Student: What is the target, and where does the binder sit on it?

Tutor: It is TnpB, an accessory protein of IS66 family insertion sequence elements, from Gammaproteobacteria. The binder, an antibody Fv, is modelled against a site made of one side of a helix, several loops and parts of strands. Every structure and outcome here comes from computational prediction of the interface, not from measurement.

Student: The target sequence is: MKMFLDVPQVYLHKQPVDFRKSINGLSLLVEQEMQLSPFSGALFVFCNQQRTRLKVLYWDSTGFCLWYKRLEKDKFRWPRQMPGKILSISEQQWHWLLQGVDIQKITAHQPLHYQSVG

The starting antibody is: VH: QVQLVQSGGGVVQPRRSLRLSCAASGFTFSDHDMHWVRQAPGKGLEWVAVITMLLGRTYYADSVKGRFTVSRDNSKNTLYLQMNSLRAEDTSVYYCARAEYVRVSGYQYTLLFDTWGQGTLVTVSS VL: QPVLTQPPSASGSPGQRVTISCSGSSSNVSSGGVNWYQQLPGTAPKLLIYSYTNRPSGVPDRFSGSKSGTSASLAISGLQSEDEAVYYCAATDSSFNFSIVFGGGTKLTVL

Backbone model:
């Protein structure tokens, strides 16, 4: 089941984040560390150290929204070994990540129009 | 009504300095990223600088980096551009602009300059 | 940052339809798409079209925008003498989304 329709730009903050941070802490992190506008409508995706929890911050014209998922028995296959602080991913890669796929190790079997930026 | 009113332009010699002002009214100034855009005579638009609403961070085009400083005073609803070490190629009409993120579908947004100042001519001549 | 390429000029007679193209790199244009600004002689630019096709309130419906792949087009039907202006396409860089990148502009002459 897709969680978002018409998925905008999706940015992963590659390094783990302390999940005591909430909307205010994560929005400052987007501007300070990612050097992207937290008001852009993009999905900003964070993972905890244990890779058991994922937060998505995004602006919804009237406020910041925080989408939070906790895996009960498994871990996200987070692309921590890729270079750079920020990874821009395609809509397909986003859905694979949510399904527990390791997007670092599985190349698309269909032509991709997306290029990694970070 | 939303309005940006500019001042501070003029004729100045090379390597001198000039400060431009942009006074805002009719909106919550602190809720917007504010930009400078310039246009050399007979030429196109060139983005110059931004100051962010959240952290007050500043970013610059390579052509002005190290020479220009953007700042804002939210208590006066005023945006500034300090231009140092001016060169002949800095001769332009300078516009201030209000940034707005507009929802276009689902989670898709676009960044717009929805309000512009009237423009201030800066002429750098020897 | 993306490079947005426009023809430097365009022309048409009153009543005709004129199309102005804007081509850019698909990998660097943010998902918010291409916007269009009109600059009448001696005035500041103003927003004309946003996100390829959307027309703000107050813009006549003879102005329309379209998308084809990574390219954008502005069409002006029923051309009028007051449409003589410079038209800029604009977009943000997906790797640095605080700023707007402008095309070189297209000077439209009404004959």

Numbering runs sequentially along each chain, without an antibody scheme, and antibody residues are labelled heavy or light. What does heavy M53K do?

Tutor: Heavy M53K is predicted to be beneficial, and it becomes the baseline. This CDR-H2 residue rests against target F39 as either methionine or lysine, plausibly because both have a long nonpolar stem. Elsewhere, light S31 loses a hydrogen bond to the target Q9 backbone, so the contacts do not explain the gain.

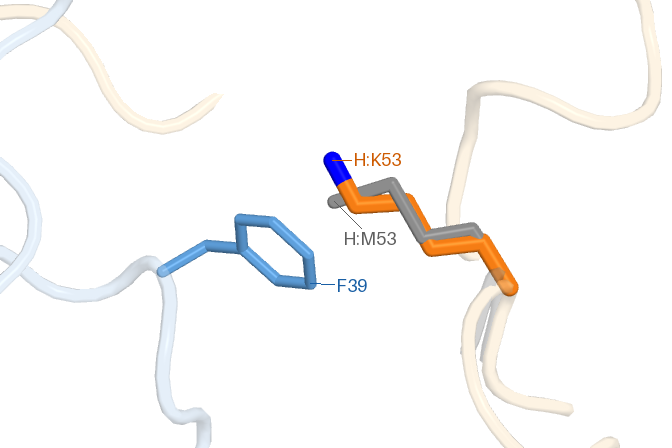
Heavy M53K beside target F39, with the old side chain in gray, the new one in orange and the target in blue. Each close-up shows one of several predicted models, with close polar atoms joined by dashes; only those that persist from model to model count as bonds in the text.

Student: And next door, heavy L54V?

Tutor: Predicted affinity decreases sharply. The leucine lies against target S27, L28 and F39, whereas the valine mutant cannot be placed reliably on the target. Valine is shorter and branches nearer the backbone, so it may fail to span this patch.

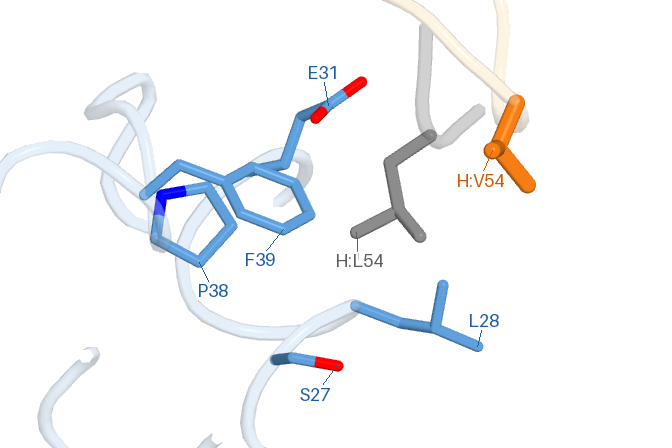
Heavy L54V overlaid on the baseline pose, with target S27, L28, E31, P38 and F39.

Student: What about heavy Y59R/heavy G106P/light F98A?

Tutor: That mutant is strongly disfavored by the calculation and has no dependable binding pose. In the baseline, heavy Y59 hydrogen-bonds to the target E31 backbone and touches target Q35, while heavy G106 in CDR-H3 grazes target D6. Light F98 in CDR-L3 covers target E31, Q35, L36 and S37. Removing two rings and stiffening a loop could each hurt, but their effects cannot be separated here.

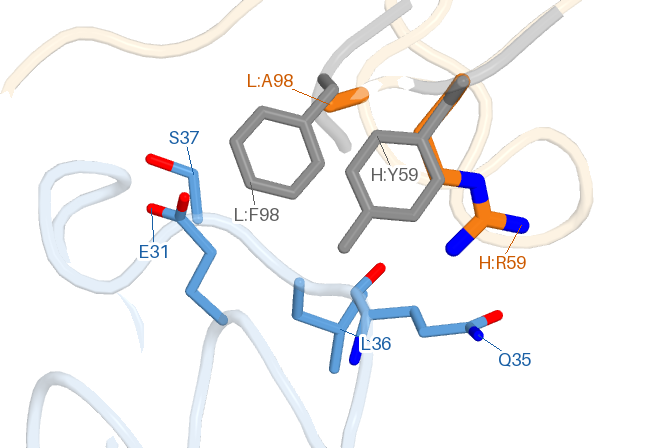
Light F98A and heavy Y59R overlaid on the baseline pose, with target E31, Q35, L36 and S37.

Student: How does light F96W fare?

Tutor: It is expected to be a weaker binder. The CDR-L3 phenylalanine only brushes target Q35 and L36, while tryptophan meets target S40 and forms a backbone-to-backbone hydrogen bond with target S37. However, heavy Q108 loses its hydrogen bond to the target V7 backbone, and heavy Y109 its bond to target S61. The larger ring may gain local contact at CDR-H3's expense.

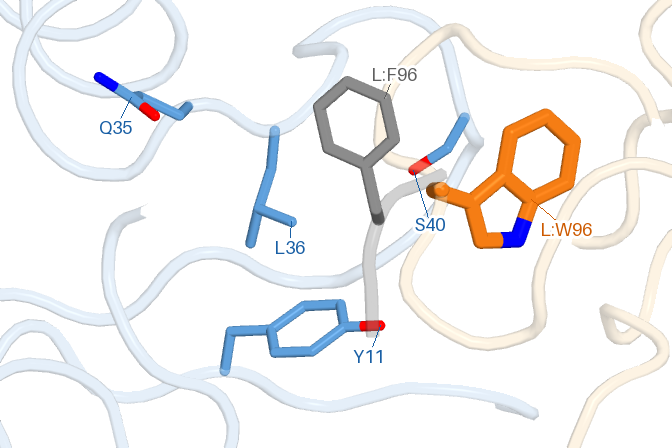
Light F96W with target Y11, Q35, L36 and S40.

Student: What happens with heavy K53P?

Tutor: It is predicted to be highly deleterious. Lysine leans on target F39, but with proline no convincing complex emerges. Since methionine and lysine both fit, proline's constrained backbone may be distorting CDR-H2.

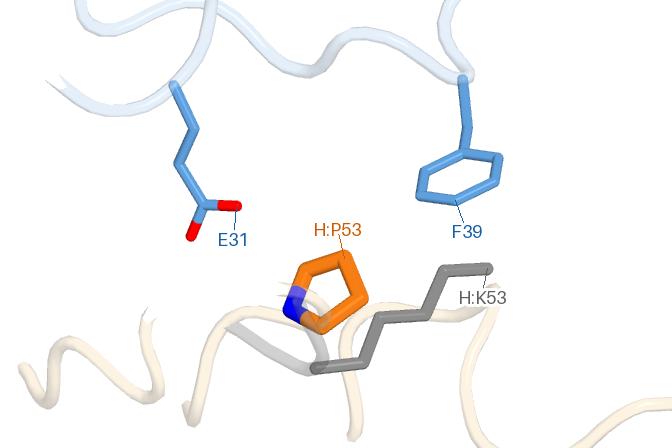
Heavy K53P with target E31 and F39.

Student: And heavy Q108Y?

Tutor: Predicted affinity decreases. This CDR-H3 glutamine hydrogen-bonds to the target D6 side chain and the backbone of target D6 and V7. Tyrosine keeps the V7 bond and lies against target V7 and P8, but gives up the bonds to D6. Heavy Y59 also leaves target Q35. The added packing apparently does not repay those losses.

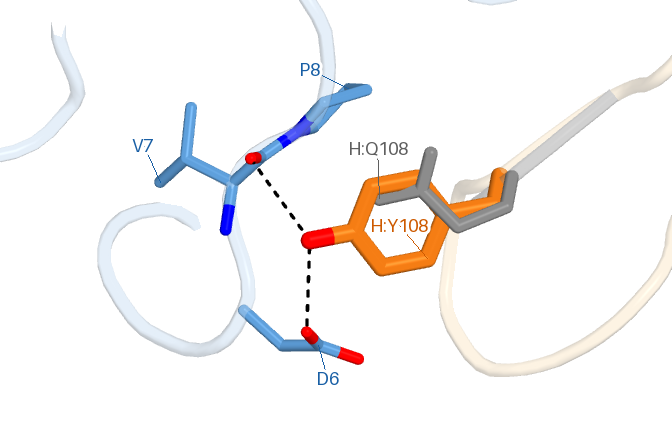
Heavy Q108Y with target D6, V7 and P8.

Student: What does light F98L do?

Tutor: The calculation disfavors it. Leucine retains contact with target L36 and S37 but loses target E31 and Q35, and the bond from heavy Y109 to target S61 disappears. This stretch seems to need the breadth of the ring as well as its hydrophobicity.

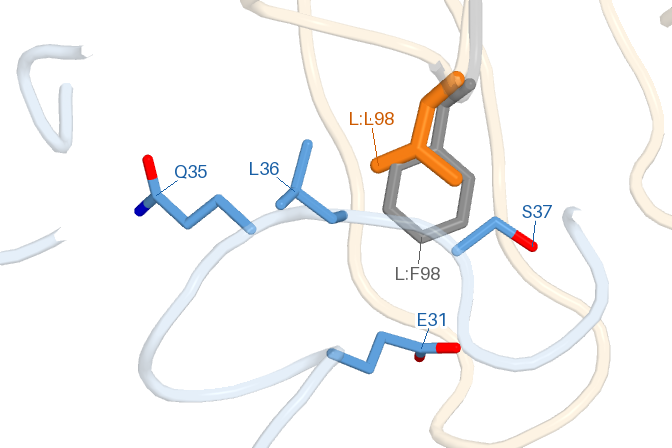
Light F98L with target E31, Q35, L36 and S37.

Student: How about light S94L?

Tutor: This mutant is expected to be a much weaker binder. The CDR-L3 serine hydrogen-bonds to target Y11 through its own backbone, and with leucine the antibody's placement becomes uncertain. Leucine has the same backbone groups, so its bulk may be crowding the site or reshaping the loop.

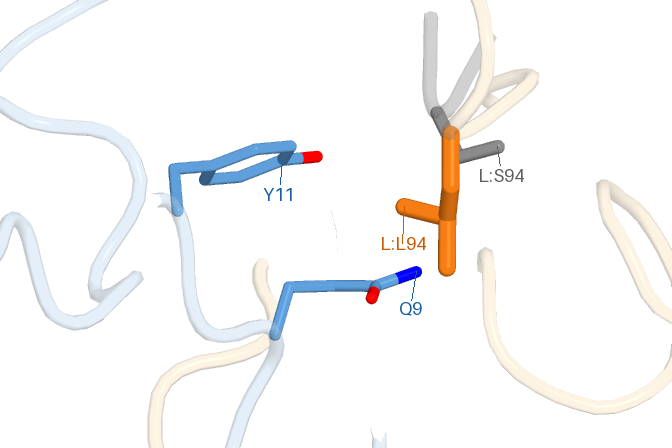
Light S94L overlaid on the baseline pose, with target Q9 and Y11.

Student: And heavy R103Y?

Tutor: It is predicted to be deleterious. The CDR-H3 arginine just reaches target D60 and S61, whereas tyrosine makes no lasting contact. Light S31 gains contact with target P8, but heavy Y109 loses its bond to target S61. A positive charge near the acidic D60 may help even without close packing.

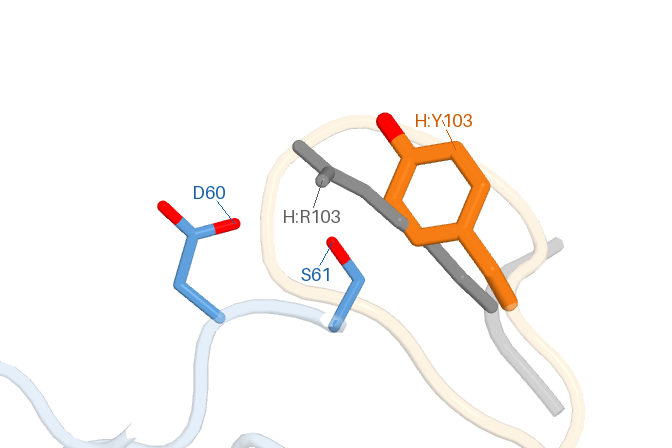
Heavy R103Y with target D60 and S61.

Student: What about heavy R57T?

Tutor: Predicted affinity increases, and the edit joins heavy M53K in the baseline. Arginine at this CDR-H2 position rests on target E31 and Q32. Threonine keeps both contacts and adds a hydrogen bond to each, suggesting that a short hydroxyl-bearing residue suits this polar helix face. The gain comes despite heavy L54 losing contact with target L28 and heavy Q108 losing its bond to the target V7 backbone.

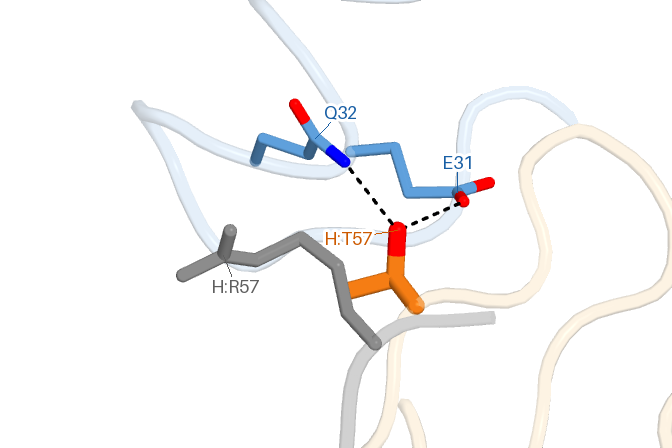
Heavy R57T with target E31 and Q32.

Student: What happens with light S31A?

Tutor: It is predicted to be neutral, so the baseline stays. The CDR-L1 serine touches target P8, while alanine only skims target Q9, and heavy Y107 loses contact with target F4. Those contacts appear to matter little.

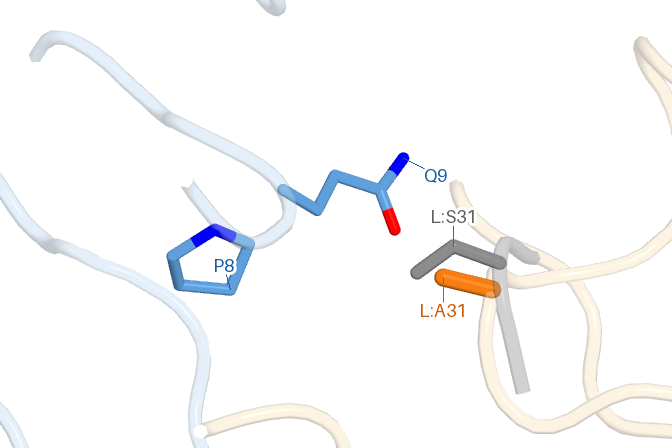
Light S31A with target P8 and Q9.

Student: And heavy Q108R?

Tutor: Predicted affinity is about the same, and the edit is not adopted here. Glutamine in this baseline sits against target P8, and arginine does likewise, with no salt bridge for its new charge.

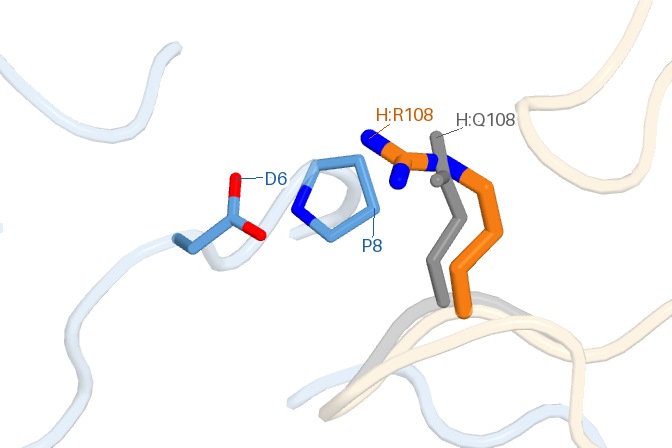
Heavy Q108R with target D6 and P8.

Student: How does heavy Y107F fare?

Tutor: The calculation has no real preference, so tyrosine stays. Either ring at this CDR-H3 position contacts target F4, V7, P8, L43 and Y58. That patch is largely nonpolar, which may be why the hydroxyl is dispensable.

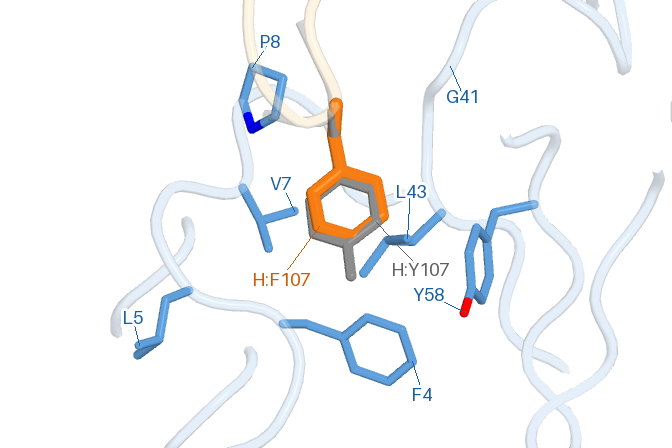
Heavy Y107F with target F4, V7, P8, L43, Y58 and nearby residues.

Student: What about heavy Q108R/light S31A/light G32Y?

Tutor: This mutant is expected to be a stronger binder, and all three edits enter the baseline. Heavy R108 keeps the contact with target P8, and now forms a salt bridge with target D6 and a hydrogen bond to the target V7 backbone. Light A31 trades target P8 for a glancing touch on Q9. Where light G32 in CDR-L1 has no stable contact, tyrosine lies against target Q9 and S40 and hydrogen-bonds to target Y11. Light N97 also gains packing against target S37, while heavy T57 loses its packing against target Q32.

The other two edits are each neutral alone, which points toward light G32Y. It is never tried alone, though, and the arginine's new contacts suggest that the combination may matter.

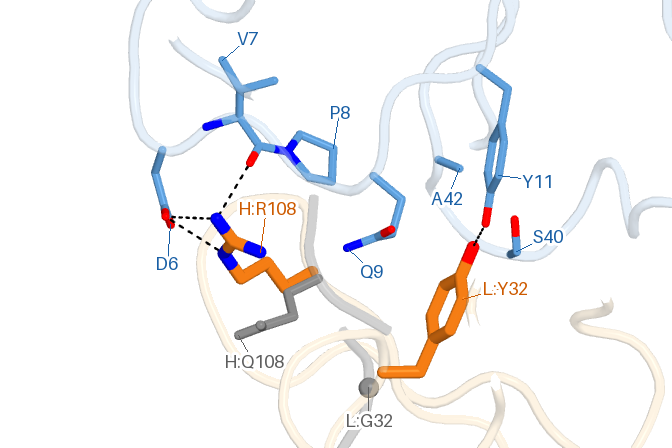
Heavy Q108R and light G32Y with target D6, V7, P8, Q9, Y11, S40 and A42.

Student: What does heavy Y109R do?

Tutor: Predicted affinity falls steeply. The CDR-H3 tyrosine fits against target S40, G41 and W59 and hydrogen-bonds to the target S61 backbone. Arginine yields no trustworthy pose, perhaps because a flexible, charged chain cannot replace a flat ring there.

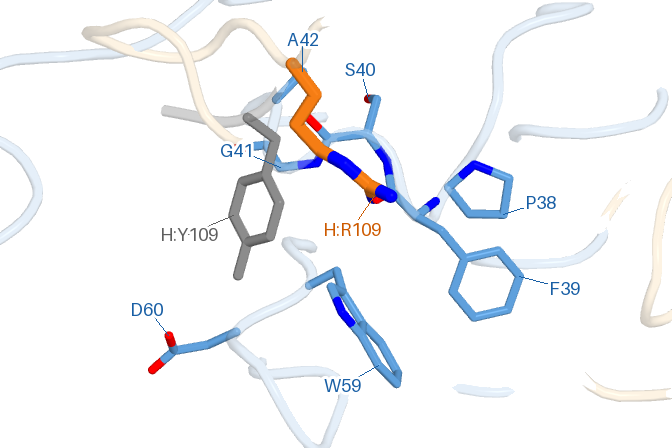
Heavy Y109R overlaid on the baseline pose, with target P38 through A42, W59 and D60.

Student: And light F98S?

Tutor: It is heavily disfavored by the calculation. Phenylalanine spans target E31, Q35, L36 and S37, while the serine mutant has no well-defined placement. Size seems to matter, since leucine is worse than phenylalanine and serine far worse. The alanine-containing mutant agrees, although it carries other edits.

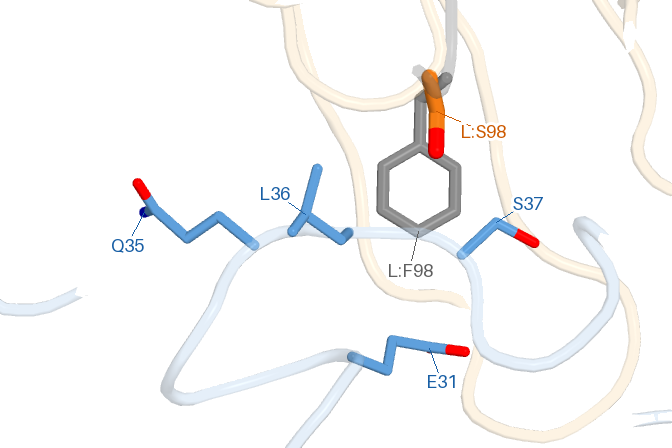
Light F98S overlaid on the baseline pose, with target E31, Q35, L36 and S37.

Student: What does heavy Y107F do on the present baseline?

Tutor: Again it is predicted to be neutral and is not kept. Tyrosine now contacts only target P8, and phenylalanine adds target Y58 without a clear benefit. The hydroxyl seems unimportant in both backgrounds.

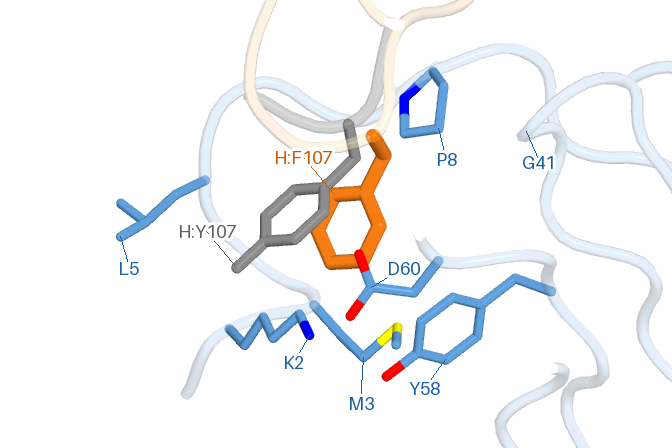
Heavy Y107F with target P8, Y58 and nearby residues.

Student: Which design comes out best overall?

Tutor: The one carrying heavy M53K/R57T/Q108R and light S31A/G32Y. It is expected to be a much stronger binder than the starting antibody, and its interface is predicted with confidence.

Its sequence is: VH: QVQLVQSGGGVVQPRRSLRLSCAASGFTFSDHDMHWVRQAPGKGLEWVAVITKLLGTTYYADSVKGRFTVSRDNSKNTLYLQMNSLRAEDTSVYYCARAEYVRVSGYRYTLLFDTWGQGTLVTVSS VL: QPVLTQPPSASGSPGQRVTISCSGSSSNVSAYGVNWYQQLPGTAPKLLIYSYTNRPSGVPDRFSGSKSGTSASLAISGLQSEDEAVYYCAATDSSFNFSIVFGGGTKLTVL

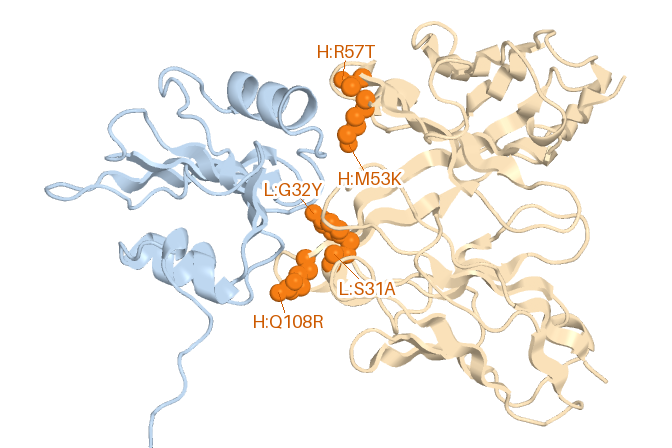
The final complex, with the target in pale blue, the antibody in pale orange and the side chains that differ from the start as orange spheres.

Student: So what does this target want from a binder?

Tutor: Along the target helix and nearby F39, the predictions favor leucines at heavy 54 and 55 and a lysine at heavy 53. Short polar residues complete that patch, with heavy T52 and T57 hydrogen-bonding to target E31, and heavy T57 also to target Q32.

Across target Q35 to G41, they favor aromatic rings, notably light F98 and heavy Y109. Heavy Y101 and the hydrogen-bonding light N97 also sit there, though neither is varied. Near target Q9 and Y11, the preferred design has a tyrosine at light 32 and a small serine at light 94. Its arginines at heavy 103 and 108 pair with target D60 and D6, although the one at 108 shows no gain alone. Heavy 107 accepts tyrosine or phenylalanine, and light 31 serine or alanine.

The predictions argue against shrinking heavy L54 or light F98, enlarging light S94 or F96, and placing proline at heavy 53, tyrosine at heavy 103 or 108, or arginine at heavy 109.